# Tuning a nanobody against a helical protein surface

The target is a serine-tRNA synthetase type 1 N-terminal domain-containing protein from the FCB group: MATKTQIADMLRGRLANVAERGRVLGQALGVRADMAATRRRLRAALADLGEEVHIRLRAGQEQGLAAEVKVRDLQDQVDGLKAELRLQETELRRIMQEGIRRGERPDDGSPLRPDVEGEGGVL

The starting nanobody is: EVQLQASGGGLVQAGGSLRLSCAASRSISGAFSLGWYRQAPGKQRELVASILNGNRTIYPDSVKGRFAISRDNAENTVYLQMNSLKPEDTAVYYCNTIGRASNGFWGQGTQVTVSS

Predicted structure:
Amino acid sequence: MATKTQIADMLRGRLANVAERGRVLGQALGVRADMAATRRRLRAALADLGEEVHIRLRAGQEQGLAAEVKVRDLQDQVDGLKAELRLQETELRRIMQEGIRRGERPDDGSPLRPDVEGEGGVL
Amino acid sequence: EVQLQASGGGLVQAGGSLRLSCAASRSISGAFSLGWYRQAPGKQRELVASILNGNRTIYPDSVKGRFAISRDNAENTVYLQMNSLKPEDTAVYYCNTIGRASNGFWGQGTQVTVSS
């Protein structure tokens, strides 16, 4: 029969694992929310750029289009949002990989979880 | 419109540390997303640190764990702490808003030179 101390140690271990999984999930959801906001801003910036280019082409202003200050400012805006999105995607992958290594995995039943639990054993 | 000016660069030996500052012309307590960028000769400008208004920060692999971006809204200042500097970190560093056409002018930035 397990002692009160052994039972308390097992429960403390399980609570720590639940808390860690909650932290990883919270981090991933935060990054996903940031990415959604960045994608919305990127779509708006691309629409603004497309409208500016369209207006200028309809007005016969093909020459020097890429040198126009407003077009270049919109391109810088788009480039910044794309760079931000790439960093956010990389961070999300890192968060998900950290969760998988600690026994957290997608709900697909991948063998990675059994391997980790078989080696690291008990929570 | 917010104007941002980077400063604090200099010459340091590899493995050293440096802290860059970015002074804003207006309050940065609003919904601005801010970034530190760098440009080495012959290369395109790259984003090396991002901070959102909610203080979430992200970095590319090349600087992760070595660089830390932070903001002080009371001082209208953004910082970049750079540790364990490598010669490949040599570049002109700029700060700017992310995803705004708030300035088509990047200014002179601040030069960081890391000697081997």

The site is helical and largely acidic. Target Asp34, Asp73, Asp76, Glu84 and Glu91 lie among nonpolar residues such as Val31, Leu81 and Leu87, with Arg41 adding positive charge. Below, target residues are labelled as such, and all others belong to the nanobody, which is numbered sequentially. Every verdict on binding comes from scoring a predicted structure, so structures and outcomes alike are computed, not measured.

## CDR2 and its neighboring loops

How does S33L/R56N/R100H, one change in each CDR, affect the starting design?

Result: The modelled interaction gets much weaker, and the nanobody cannot be placed reliably. Arg56 originally lies against target Gly30 and Val31 and forms a salt bridge with target Asp34. Shorter, neutral asparagine probably forfeits this, although the other changes may contribute.

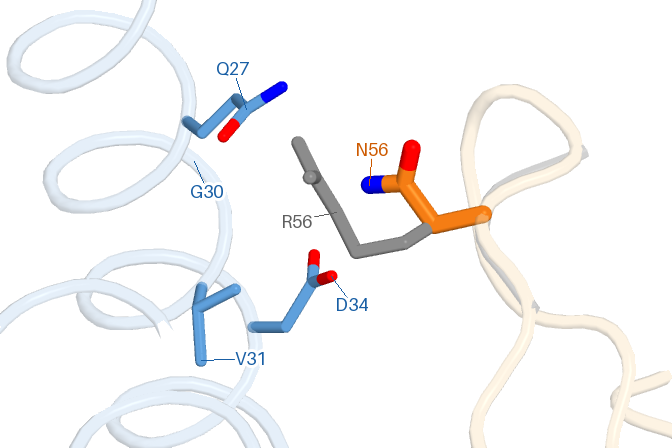
R56N, overlaid on the earlier pose near target Gly30, Val31 and Asp34, with the old side chain gray, the new orange and target residues blue. The close-ups each come from a single predicted structure, whose polar contacts are dashed; the text counts only contacts that most of the models share.

What follows from L52N/I58L/I98M, in CDR2 and CDR3?

Result: The combination is computed to be favorable and becomes the parent sequence. Asn52 replaces a nonpolar contact with a hydrogen bond to target Asp34, plausibly suiting the carboxylate better. Leu58 retains the contacts with target Leu87, Gln88 and Glu91, while Met98 reaches target Glu84 as well as Gly80. Ser50 loses its hydrogen bond to target Glu84. No single change can be credited.

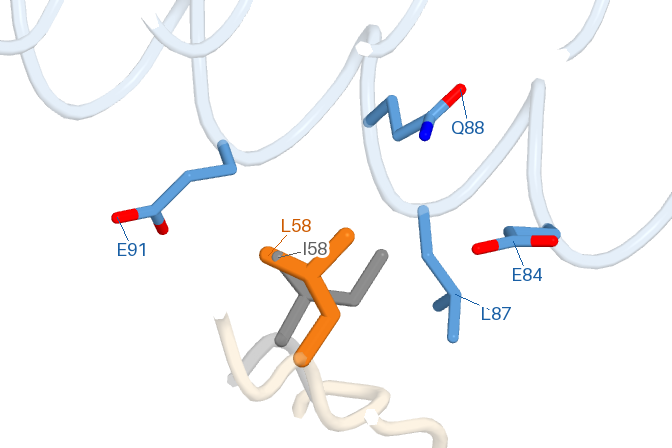
I58L beside target Glu84, Leu87, Gln88 and Glu91.

How does this parent sequence respond to Y59H/G104R, again in CDR2 and CDR3?

Result: The modelled interaction weakens. His59, like tyrosine, only grazes target Leu87, and Arg104 finds no lasting partner despite nearby acids. These contacts leave the decline unexplained.

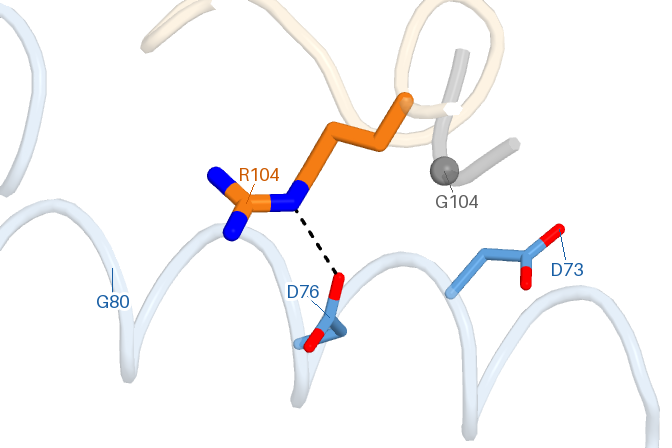
G104R near target Asp73, Asp76 and Gly80.

What about R56N/Y59V/G104L, in the same loops?

Result: This variant is computed to be strongly unfavorable. Leu104 gains contact with target Lys70, Asp73 and Leu74, and Val59 stays peripheral. Asn56, however, gives up target Val31 and the salt bridge to target Asp34. Both variants carrying R56N fare badly, suggesting that the charge pair matters, though neither isolates it.

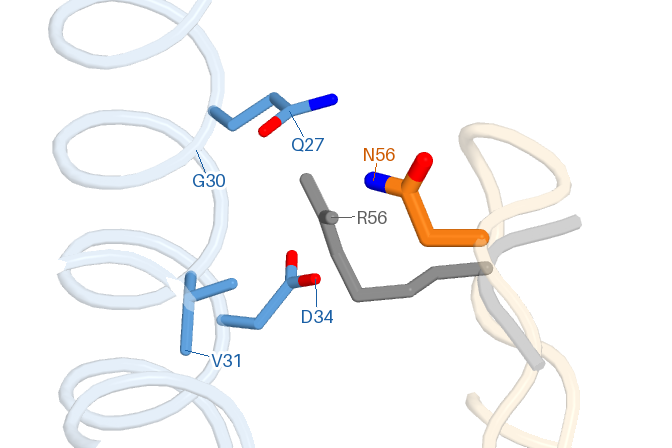
R56N beside target Gln27, Gly30, Val31 and Asp34.

What does A31K do alone in CDR1?

Result: The modelled interaction is essentially unchanged, and the parent sequence stays. Neither side chain engages the target steadily. Shifts elsewhere may cancel: for example, target Asp76 gains a salt bridge from Arg45 but loses a hydrogen bond from Trp106.

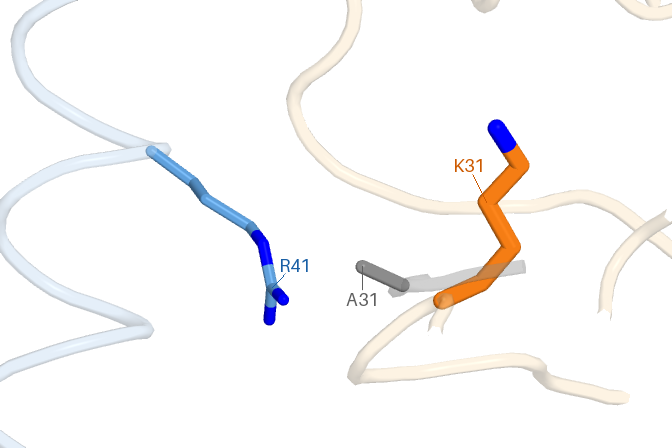
A31K near target Arg41.

How does L58D/G104V, spanning CDR2 and CDR3, fare?

Result: The modelled interaction becomes far weaker, with no dependable binding geometry. Leu58 normally rests against target Leu87, Gln88 and Glu91. Aspartate would remove nonpolar surface and bring negative charge near glutamates, a likely penalty, though Val104 may share responsibility.

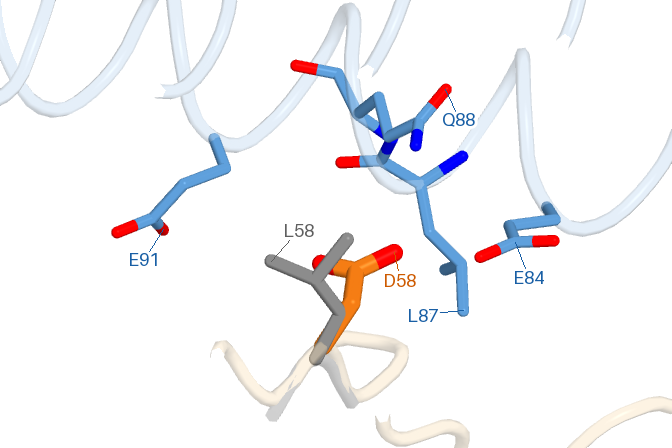
L58D overlaid on the earlier pose, with target Glu84, Leu87, Gln88 and Glu91.

## Around CDR3

What happens with F32Y/S50D/G99P, which alters every CDR?

Result: It is computed to be highly unfavorable, and its placement is uncertain. The replaced residues make little target contact in the parent sequence. Proline may restrict CDR3, or Asp50 may repel target Glu84, but the causes cannot be separated.

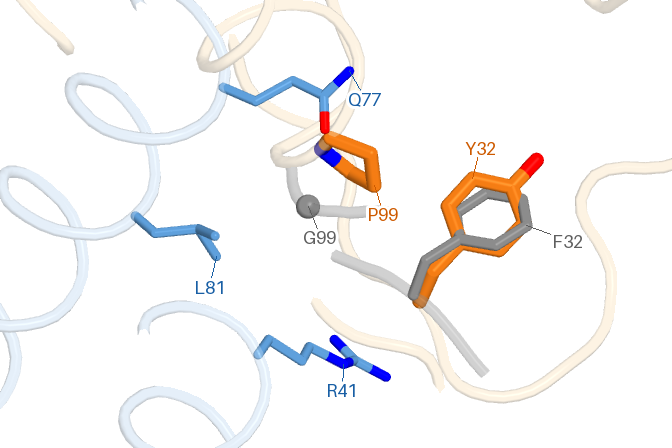
G99P and F32Y overlaid on the earlier pose, with target Arg41, Gln77 and Leu81.

What does G104T do alone in CDR3?

Result: The modelled interaction gets stronger, and Thr104 joins the parent sequence. Where glycine only skims target Asp73, threonine makes a backbone hydrogen bond. In CDR1, Phe32 also settles against target Ala37, Thr38 and Arg41, so some benefit may be indirect.

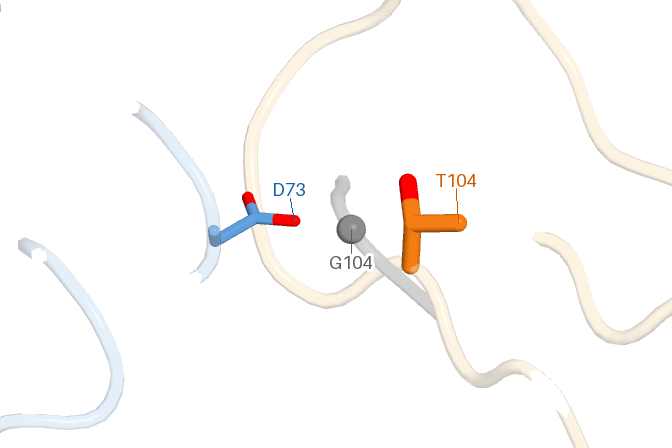
G104T beside target Asp73.

How does A101Y, in the same loop, compare?

Result: The change is computed to be unfavorable. Neither residue holds a target contact, but backbone hydrogen bonds vanish between Gly99 and target Arg41 and between Arg100 and target Gln77. Phe32 also leaves target Ala37. The bulky ring may disturb the loop's shape.

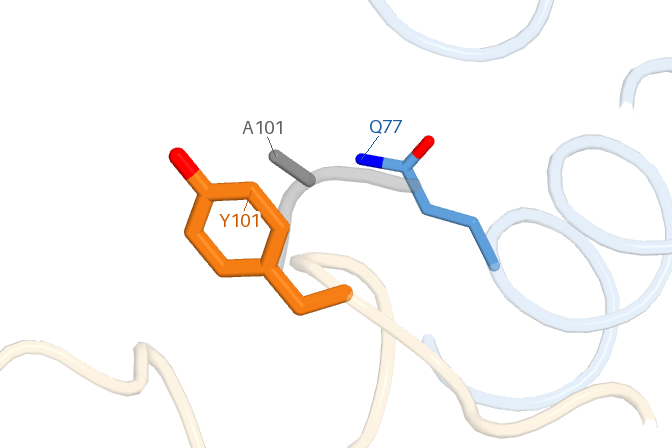
A101Y near target Gln77.

What is the effect of L58K/G99S/T104S, across CDR2 and CDR3?

Result: A weaker modelled interaction follows. Lys58 forms a salt bridge with target Glu84 but leaves target Glu91. The serines lose their predecessors' backbone hydrogen bonds to target Arg41 and Asp73, and Arg100 loses its bond to target Gln77. The new charge pair apparently cannot compensate.

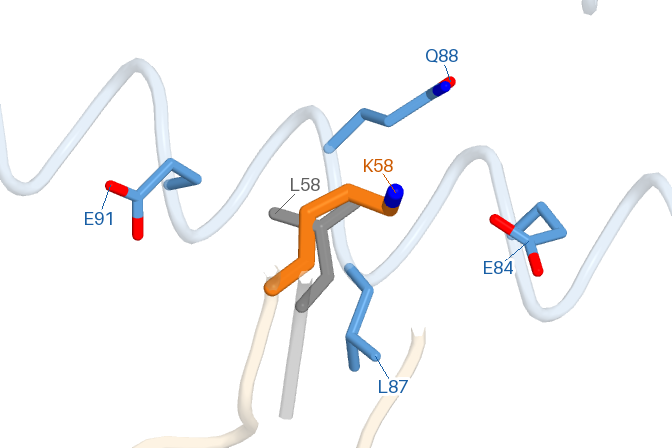
L58K among target Glu84, Leu87, Gln88 and Glu91.

What if CDR3 takes G99Y/N103R/T104R?

Result: The set is computed to be roughly neutral and is not kept. Tyr99 loses glycine's backbone bond to target Arg41, and Arg103 remains marginal. Arg104 trades the bond to target Asp73 for a salt bridge and hydrogen bond with target Asp76. Gains and losses seem to balance.

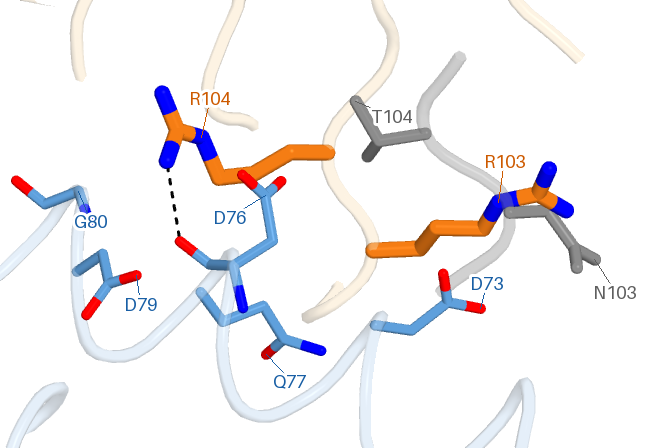
T104R and N103R near target Asp73, Asp76 and Gln77.

## CDR1, CDR2 and the middle of the site

How does F32L, alone in CDR1, turn out?

Result: The modelled interaction weakens sharply. Phe32 spans target Ala37, Thr38, Arg41 and Leu81, whereas leucine reaches only target Arg41. Hydrogen bonds from Ser50, Gly99 and Arg100 also disappear. The broad ring probably both covers this patch and steadies neighboring contacts, which hydrophobicity alone does not achieve.

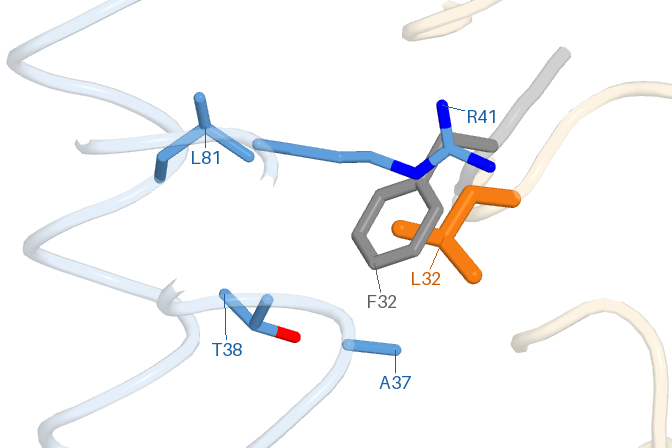
F32L beside target Ala37, Thr38, Arg41 and Leu81.

What comes of F32Q/L58R/S102I, one change per CDR?

Result: Together they are computed to be unfavorable. The nanobody shifts, and Arg58 forms salt bridges with target Asp34, Glu84 and Glu91. Yet Gln32 holds none of the ring's contacts, and Ile102 merely brushes target Asp48. The added charge pairs may only partly offset losing Phe32.

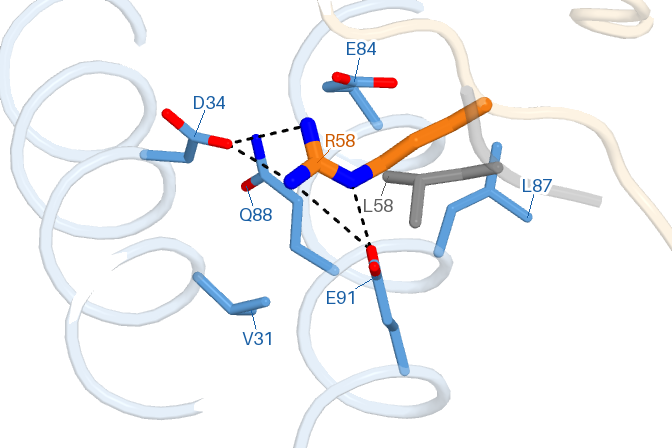
L58R among target Asp34, Glu84, Leu87, Gln88 and Glu91.

How does F32E/S102E, in CDR1 and CDR3, behave?

Result: The modelled interaction gets weaker. The pose moves, neither glutamate finds a stable partner, and the ring's contacts are gone. Extra negative charge probably suits this acidic surface poorly.

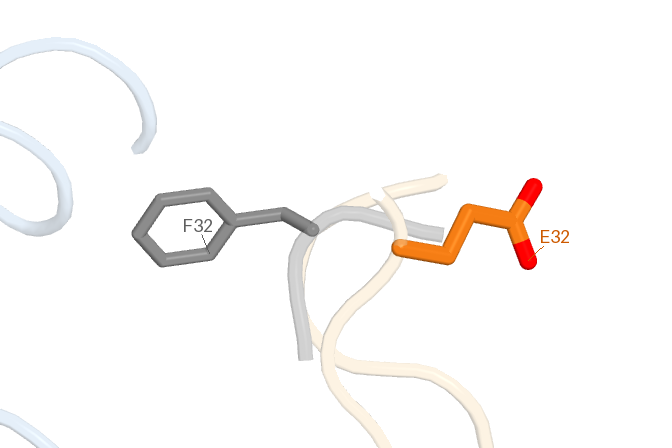
F32E, with the earlier binder overlaid on the new pose and no target residue near enough to draw.

And F32D/S33K/Y59I, in CDR1 and CDR2?

Result: This variant is computed to be very unfavorable. In a shifted pose, Asp32 pairs with target Arg41 and Lys33 with target Glu84, while Ile59 has no steady partner. Leu47 leaves target Ala83, and Arg56 leaves target Val31. Again, salt bridges seem a poor substitute for the aromatic fit.

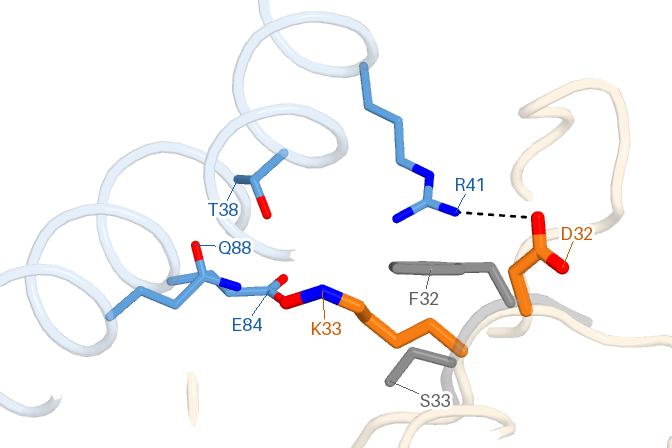
F32D and S33K near target Thr38, Arg41, Glu84 and Gln88, with the earlier binder overlaid on the new pose.

What does S50Y/T104G do in CDR2 and CDR3?

Result: The modelled interaction strengthens, and both changes are kept. Ser50 offers a hydrogen bond to target Glu84; Tyr50 instead lies against target Glu84 and Leu87 and hydrogen-bonds to target Gln88. Ser33 now bonds to target Glu84. Restoring Gly104 sacrifices the backbone bond to target Asp73, so tyrosine is the likelier contributor, although it is not tested alone.

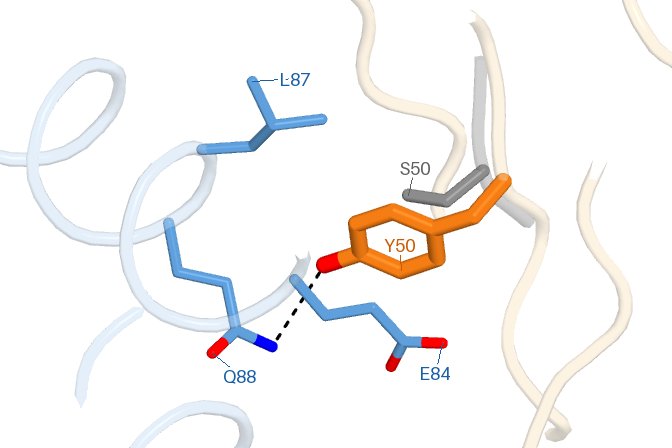
S50Y beside target Glu84, Leu87 and Gln88.

## The whole interface

The best design carries S50Y/L52N/I58L/I98M and has a confidently predicted interface, computed to be far more favorable than the starting one: EVQLQASGGGLVQAGGSLRLSCAASRSISGAFSLGWYRQAPGKQRELVAYINNGNRTLYPDSVKGRFAISRDNAENTVYLQMNSLKPEDTAVYYCNTMGRASNGFWGQGTQVTVSS

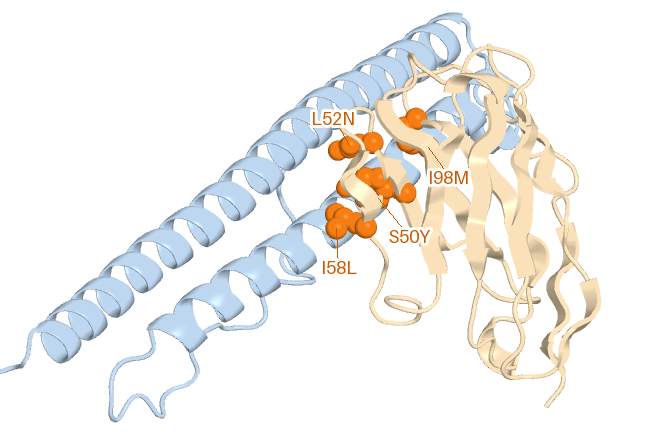
The final complex, with the target pale blue, the nanobody pale orange and side chains differing from the start as orange spheres.

The predictions favor an aromatic and nonpolar center: Phe32 over target Ala37, Thr38, Arg41 and Leu81; Leu47, Tyr50 and Leu58 around target Leu87; and Met98 across target Gln77, Gly80 and Leu81. Around it, they favor well-placed polar partners for the acids: Asn52 and positively charged Arg56 for target Asp34, Ser33 for target Glu84, and Trp106 for target Asp76. Of these, only Phe32 is tested by a single change.

The predictions argue against replacing that phenylalanine or putting tyrosine at position 101 and, less directly, against shortening Arg56 to asparagine, charging position 58 or adding acidic residues. New salt bridges bring no computed gain here when existing close contacts and backbone hydrogen bonds are lost in exchange.